# Designing a nanobody against a Klebsiella DUF551 domain-containing protein

Target sequence: MPGKWIPVSEQMPVEFEAVIAFDGDQVYGEAMYSSGDGFTIDGYDPCDRVQLQSVTHWMPLPAAPEEVKGE

Starting nanobody, numbered sequentially along its chain: QVQLQESGGGLVQAGGSLKLSCTASGLTEPPSKMGWFRQIARKKREFVASIYDPRRRTNYLDSVKGRFIISRDDAKNTLYLQMNSLKPEDTAVYYCAAFASRSRGGRRRIKDYWGQGTQVTVSS

Modelled complex:
Amino acid sequence: MPGKWIPVSEQMPVEFEAVIAFDGDQVYGEAMYSSGDGFTIDGYDPCDRVQLQSVTHWMPLPAAPEEVKGE
Amino acid sequence: QVQLQESGGGLVQAGGSLKLSCTASGLTEPPSKMGWFRQIARKKREFVASIYDPRRRTNYLDSVKGRFIISRDDAKNTLYLQMNSLKPEDTAVYYCAAFASRSRGGRRRIKDYWGQGTQVTVSS
Repeated sequence: MPGKWIPVSEQMPVEFEAVIAFDGDQVYGEAMYSSGDGFTIDGYDPCDRVQLQSVTHWMPLPAAPEEVKGE
Repeated sequence: QVQLQESGGGLVQAGGSLKLSCTASGLTEPPSKMGWFRQIARKKREFVASIYDPRRRTNYLDSVKGRFIISRDDAKNTLYLQMNSLKPEDTAVYYCAAFASRSRGGRRRIKDYWGQGTQVTVSS
């Protein structure tokens, strides 16, 4: 299974974190969290976001692949 | 019509301080949330600090906590970022943002407004 779903009752993302969100029915591949605004996705215009209702779980986006040069 | 204008950027030595300002015009009422973001060339824009009404709640990127202080003056429609104990890794273009919440058709929407950015350069 990919990643581990985090219930919103256990933990919220940090401010302005991009995440994967689940609203009980659909998975949203890139939502953003901000306190007070909750979870949002881009609308037709990326600067005009739509709040998701009833998000129950989220998970962090995977990190970009790291270049292997002594790390 | 909405415009955010940053000022106060410049060149400063490590350990120094700068205070950024951002003046908003064209908004019919103060936005509930404003913030500062920064961008190093060829990297994605990074959250730095936000301030959220009604209680003026603040949030900070962990690496700037204790060094940066966000504040706003609603009478002047101005957002501030006091940056202290500056480090070379703080070098970036700093952007002011405002996030205006509204309801349309029973759905909450957030309109994002961005300034043009101000360069902050911290020399070692």

All structures and binding changes here are computed, and none has been confirmed by measurement.

## CDR2 and CDR3

Is binding impaired by Tyr52→Asp and Arg109→Ser, where the nanobody's tyrosine rests on target Gly36 and its arginine forms a salt bridge with target Asp48? Yes, predicted binding falls. Asp52 finds no steady partner, Ser109 only grazes the target, and Lys111 loses its salt bridge to target Asp45. Making the binder more negative probably suits this acidic surface poorly.

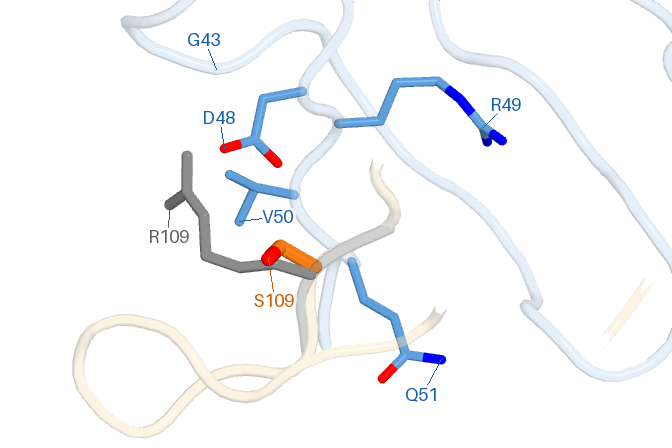
Arg109→Ser, with the old side chain gray, the new one orange, and target residues including Asp48, Arg49 and Val50 blue. The close-ups each come from a single predicted structure, whose polar contacts are dashed; the description keeps to bonds found in a majority of the models.

Is Tyr52→Leu, beside target Gly36, better, worse or a tie when paired with Arg104→Leu, at a position without steady contact? A predicted tie, so the starting design remains the current lead. Leu52 brushes target Ser35 and Gly36 while Leu104 stays unengaged, suggesting that position 52 needs no aromatic ring.

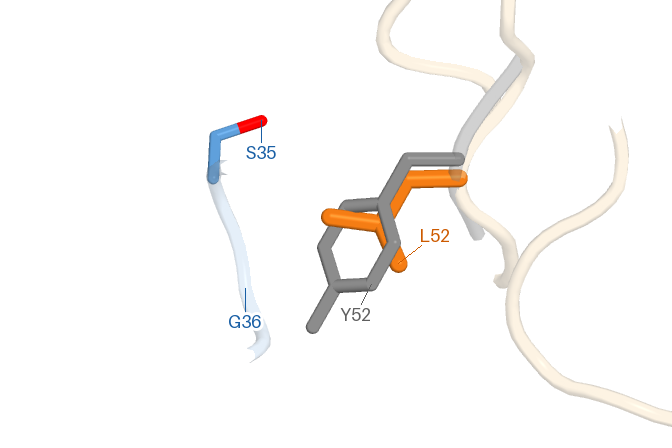
Tyr52→Leu beside target Ser35 and Gly36.

Are Phe99→Ile and Arg109→Trp deleterious, given that the original residues meet target Phe16 and Asp48, respectively? Yes, severely so in the prediction. No reliable complex emerges, leaving lost aromatic packing and lost charge pairing as possible causes.

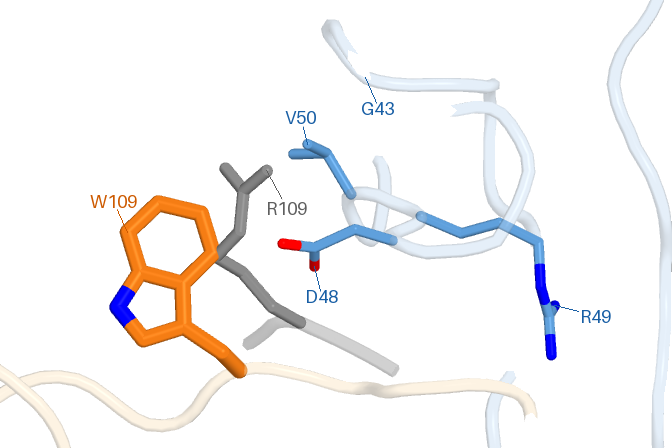
Arg109→Trp laid onto the earlier design's pose, near target Asp48, Arg49 and Val50.

## Around target Glu15 and Asp37

Lys33 pairs with target Glu15, touches target Phe16 and hydrogen-bonds to target Ser34 and Ser35, while Ser50 bonds to that same glutamate. If only improvements count, do Lys33→Gln and Ser50→Asn qualify? They do: predicted binding rises, and this variant becomes the current lead. Gln33 hydrogen-bonds to target Ser34 and Asp37, and both Asn50 and Asn59 bond to target Glu15. This network of neutral amides may more than repay the lost salt bridge.

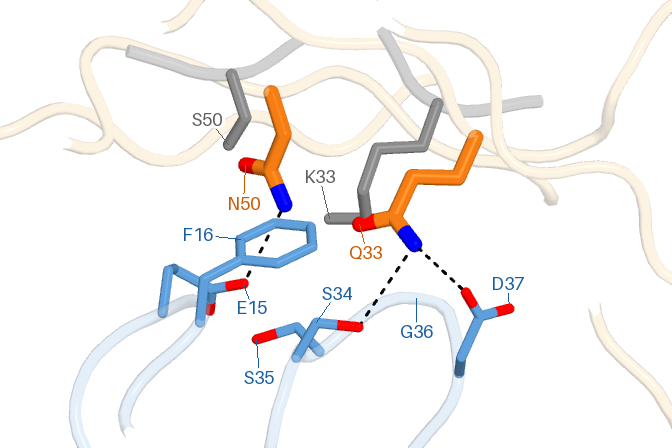
Lys33→Gln and Ser50→Asn among target Glu15, Phe16, Ser34 and Asp37.

Gln33 bonds to target Ser34 and Asp37, while Ile110 lies against target Asp37 and Arg49. Do Gln33→Glu and Ile110→Tyr impair binding? Yes, predicted binding drops sharply. The complex is too uncertain to read, though added negative charge and a bulky phenol might both sit badly near target Asp37.

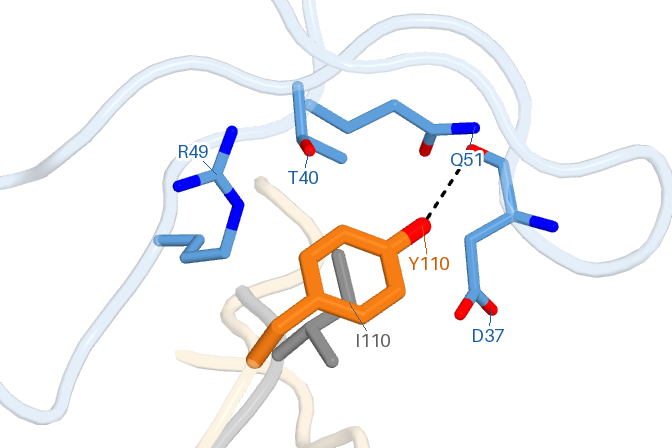
Ile110→Tyr beside target Asp37, Thr40, Arg49 and Gln51.

## Along target Asp45 to Gln51

Lys111 and Asp112 form salt bridges with target Asp45 and Arg49, respectively. Are Lys111→Ser and Asp112→Gly together better, worse or a tie? Far worse, as modelled, with no dependable binding geometry. Neither new residue can form a salt bridge, and glycine may loosen the backbone that bonded to target Cys47.

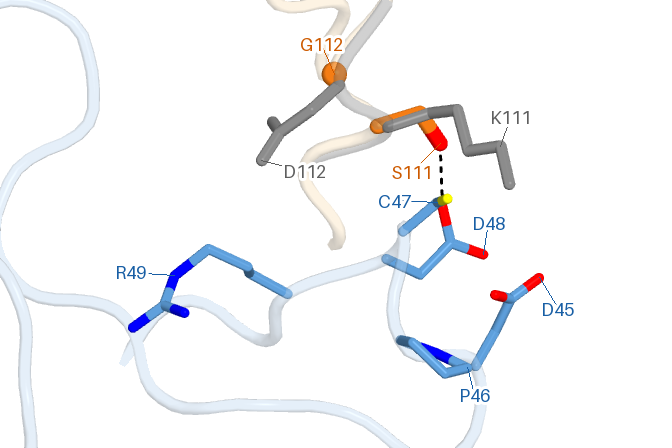
Lys111→Ser and Asp112→Gly along target Asp45 through Arg49.

Is it deleterious to combine Gln33→Asp, replacing the partner of target Ser34 and Asp37, with Arg109→Tyr, whose arginine now rests on target Val50? No, it is predicted to be neutral, and the current lead stays. Asp33 sits near the like charges of target Glu15 and Asp37, while Tyr109 covers target Asp48 and Val50. Added packing may offset the repulsion.

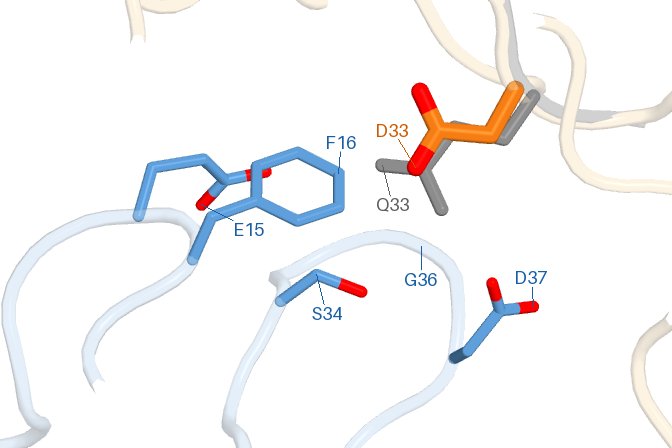
Gln33→Asp near target Glu15, Ser34 and Asp37.

Asn50 bonds to target Glu15, Arg109 touches target Val50, Ile110 meets target Asp37 and Arg49, and Lys111 pairs with target Asp45. Do Asn50→Ser, Arg109→Tyr, Ile110→Phe and Lys111→Ser qualify as an improvement? They don't; predicted binding falls steeply. Phe110 extends to target Thr40 and Gln51, and Ser111 bonds to target Asp48, but position 50's hydrogen bond and position 111's salt bridge vanish. Those losses plausibly outweigh the new contacts.

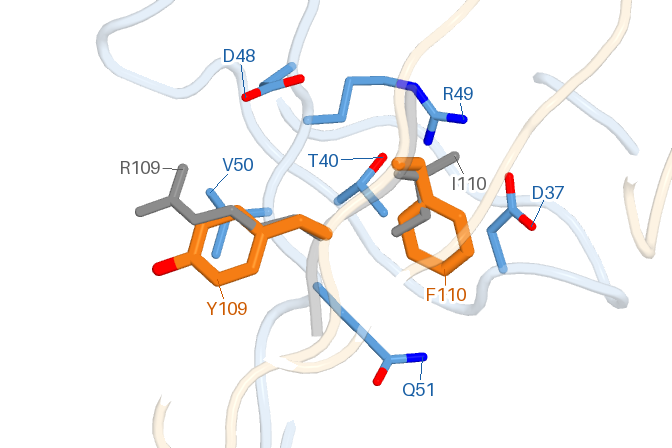
Ile110→Phe and Arg109→Tyr with target Asp37, Thr40, Arg49 and Val50.

## Around target Phe16 and Gly36

Tyr52 lies on target Ser35 and Gly36, Asn59 bonds to target Glu15, Phe99 meets target Phe16, and Arg109 touches target Val50. Is binding impaired by Tyr52→Phe, Asn59→Gln, Phe99→Leu and Arg109→Lys? Yes, heavily, in the prediction. The binder has no convincing placement, so mutations that look conservative may together disturb a close fit.

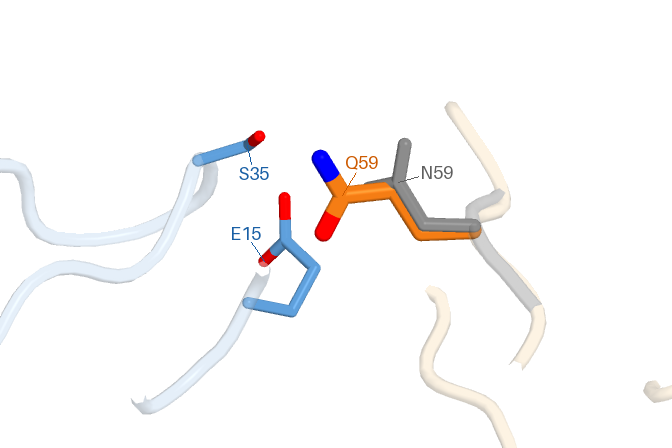
Asn59→Gln laid onto the earlier design's pose, beside target Glu15 and Ser35.

How would you rate Gln33→Ile, Tyr52→Leu, Phe99→Asn and Arg109→Gln, which replace partners of target Asp37, Gly36, Phe16 and Val50, respectively: better, worse or a tie? Much worse, by prediction, with no trustworthy structure. Isoleucine cannot make glutamine's side-chain hydrogen bonds and asparagine offers little nonpolar surface, and either could contribute.

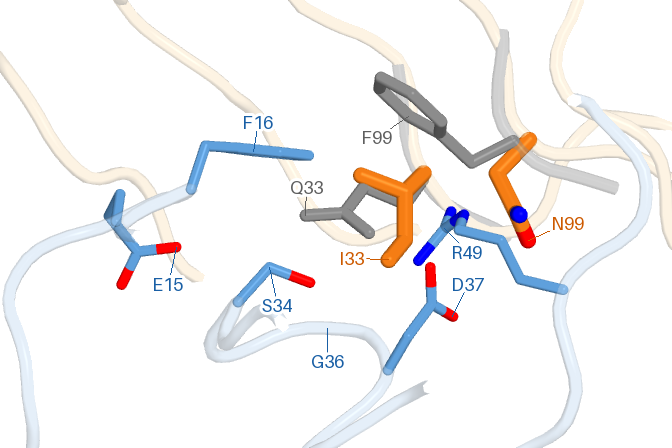
Gln33→Ile and Phe99→Asn laid onto the earlier design's pose, near target Phe16, Ser34 and Asp37.

Are Asn50→Lys, Tyr52→Asn, Phe99→Leu and Arg109→Ala deleterious, at positions touching target Glu15, Gly36, Phe16 and Val50, respectively? Yes, the computed loss is large. Lysine could in principle pair with the glutamate, but the complex is too uncertain to show this or to single out a cause.

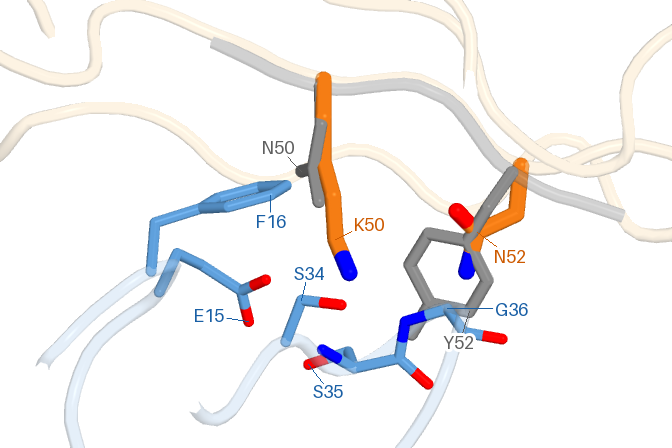
Asn50→Lys and Tyr52→Asn laid onto the earlier design's pose, near target Glu15, Ser35 and Gly36.

## CDR3 around target Asp48

Do Tyr52→Leu, over target Ser35 and Gly36, and Lys111→Arg, at the salt bridge to target Asp45, earn a place? They do; predicted binding goes up, and both enter the current lead. Leu52 preserves the packing, while Arg111 keeps the bridge and also lies against target Cys47 and Asp48. Since Leu52 earlier appeared in a tie, arginine's broader contact is the likelier contributor, though it is not tested alone.

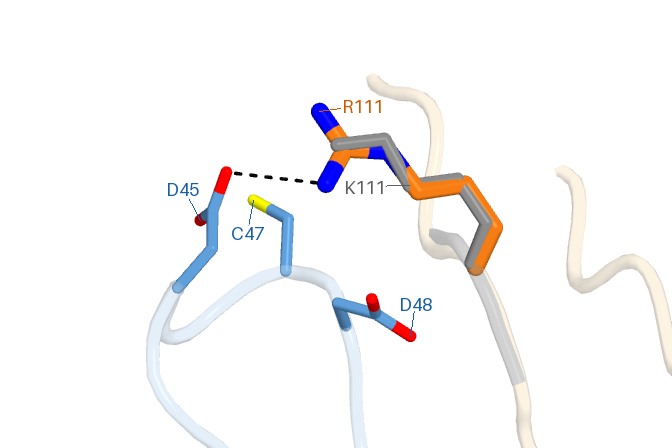
Lys111→Arg beside target Asp45, Cys47 and Asp48.

Pro54 and Arg102 lack steady contacts, Arg109 now pairs with target Asp48, and Ile110 rests on target Asp37 and Arg49. Is binding impaired by Pro54→Ile, Arg102→Tyr, Arg109→Tyr and Ile110→Phe? Not at all; it is predicted to improve, and all four join the current lead.

Tyr102 hydrogen-bonds to target Asp48, Tyr109 spreads over target Pro46, Asp48 and Val50, and Phe110 adds target Thr40. Ile54 remains unengaged. Arg111 moves its salt bridge from target Asp45 to Asp48, which may let the rings add packing while that acid keeps a charged partner. The earlier variant with Tyr109 and Phe110 lacked both this charge and Asn50.

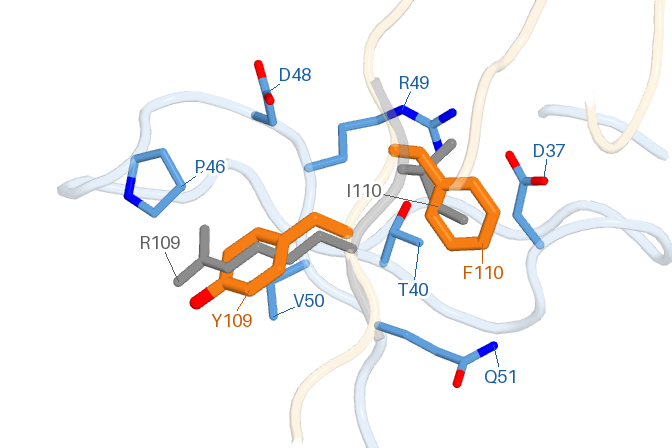
Ile110→Phe and Arg109→Tyr among target Thr40, Pro46, Asp48, Arg49 and Val50.

With Tyr109 across target Pro46, Asp48 and Val50, and Phe110 against target Asp37, Thr40 and Arg49, are Tyr109→Leu and Phe110→Trp better, worse or a tie? Far worse, as computed, and without a settled binding mode. Tryptophan may be too large for its site, and leucine may cover less surface.

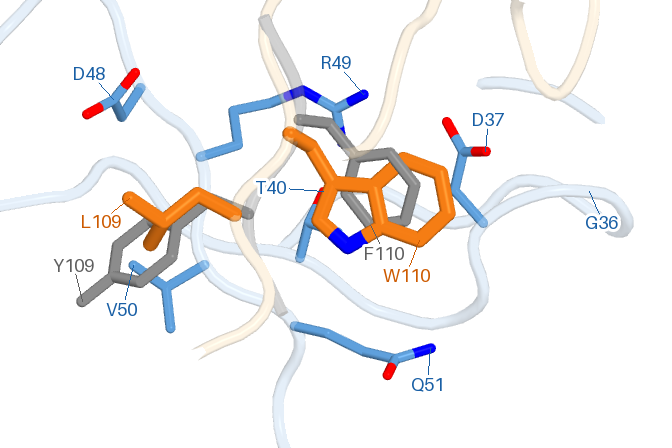
Phe110→Trp and Tyr109→Leu near target Asp37, Thr40, Asp48 and Val50.

Are Phe99→Asn and Tyr102→Asn deleterious, where the rings touch target Phe16 and Asp48, respectively? Yes, predicted binding is much weaker. No firm structure results, but the short amides probably cannot fill the space the rings occupied.

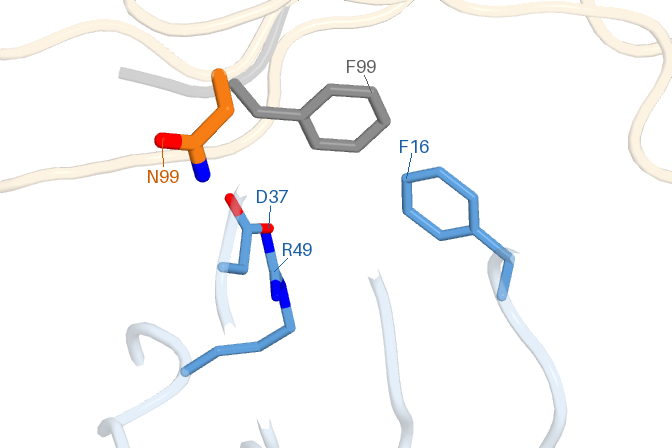
Phe99→Asn laid onto the earlier design's pose, near target Phe16, Asp37 and Arg49.

## The rim and centre of the site

Gly106 skims target Gln53, and Phe110 sits against target Asp37, Thr40 and Arg49. Are Gly106→Ile and Phe110→Met worth keeping? No; modelled binding drops a long way. Met110 retains the backbone bond to target Arg49 but misses target Thr40, Ile106 finds no stable partner, and neighbouring binder residues lose packing on target Pro46 and Val50. Losing either the ring or the flexible glycine may reshape the loop.

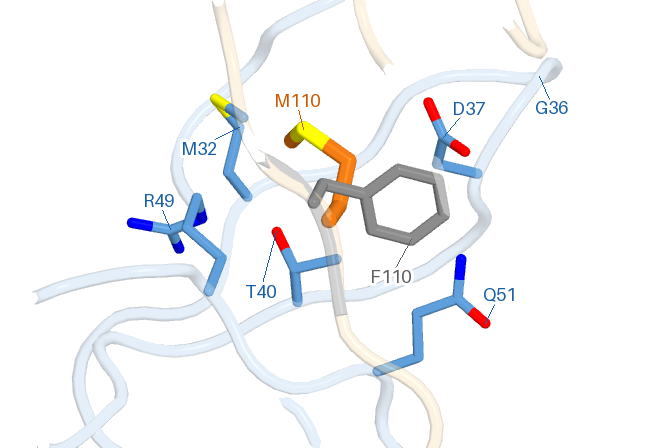
Phe110→Met beside target Asp37, Thr40 and Arg49.

Asn59 touches target Glu15 and Ser35, Tyr102 and Tyr109 share target Asp48, and Gly106 grazes target Gln53. Do Asn59→Asp, Tyr102→Thr, Gly106→Ser and Tyr109→Thr impair binding? Yes, greatly, by prediction. With no credible complex to inspect, we can only suspect the lost rings and the new acid beside target Glu15.

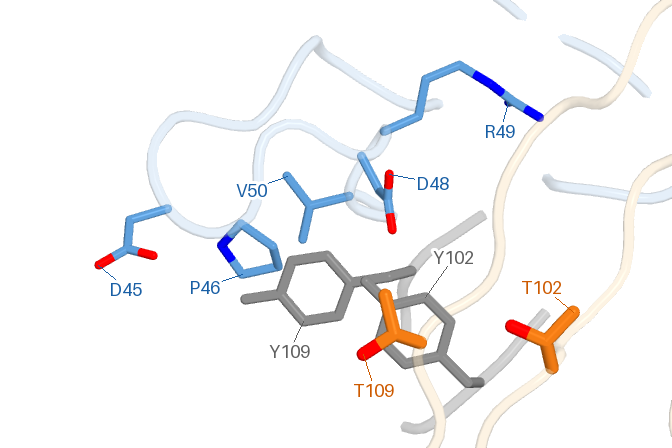
Tyr109→Thr and Tyr102→Thr laid onto the earlier design's pose, near target Pro46, Asp48 and Val50.

Gln33 and Phe99 both touch target Phe16, Leu52 rests on target Gly36, and Asp112 pairs with target Arg49. Are Gln33→Met, Leu52→Ile, Phe99→Tyr and Asp112→Glu better, worse or a tie? Predicted to be far worse. The binder cannot be placed reliably, so contacts do not explain the loss.

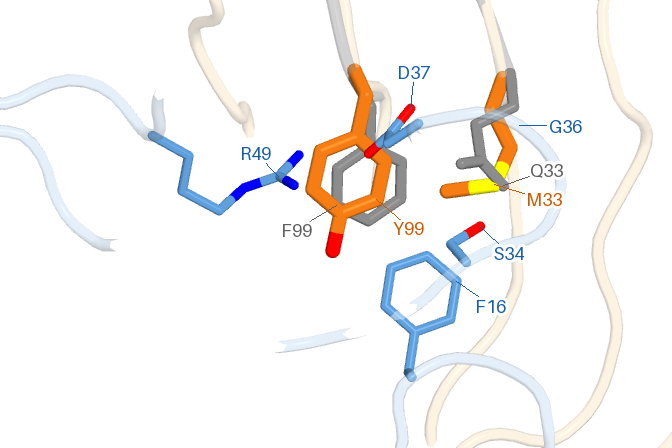
Phe99→Tyr and Gln33→Met laid onto the earlier design's pose, near target Phe16, Ser34 and Asp37.

## The whole interface

The best design carries Lys33→Gln, Ser50→Asn, Tyr52→Leu, Pro54→Ile, Arg102→Tyr, Arg109→Tyr, Ile110→Phe and Lys111→Arg. It is predicted to bind far better than the start, with a confidently modelled interface.

Its sequence: QVQLQESGGGLVQAGGSLKLSCTASGLTEPPSQMGWFRQIARKKREFVANILDIRRRTNYLDSVKGRFIISRDDAKNTLYLQMNSLKPEDTAVYYCAAFASYSRGGRRYFRDYWGQGTQVTVSS

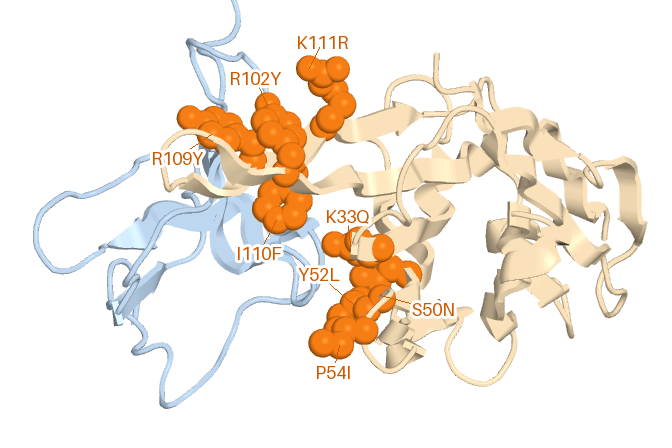
The final complex, with the target pale blue, the binder pale orange and side chains that differ from the start as orange spheres.

What does this target want from a binder? The predictions favor aromatic packing around target Phe16, supplied by the nanobody's Phe37, Phe47 and Phe99. Every variant replacing Phe99 fares far worse, although none changes it alone. Nearby, they favor neutral amides at binder positions 33, 50 and 59 for hydrogen bonding, with leucine sufficient at 52.

In CDR3, they favor tyrosines at 102 and 109 around target Asp48 and phenylalanine at 110, accompanied by a positive residue at 111 and by Asp112 opposite target Arg49. They argue against removing those two charges, shrinking the aromatic side chains, going larger than phenylalanine at 110, or adding acids beside the target's acidic patches. Because the mutations always come in groups, these preferences are best supported in combination.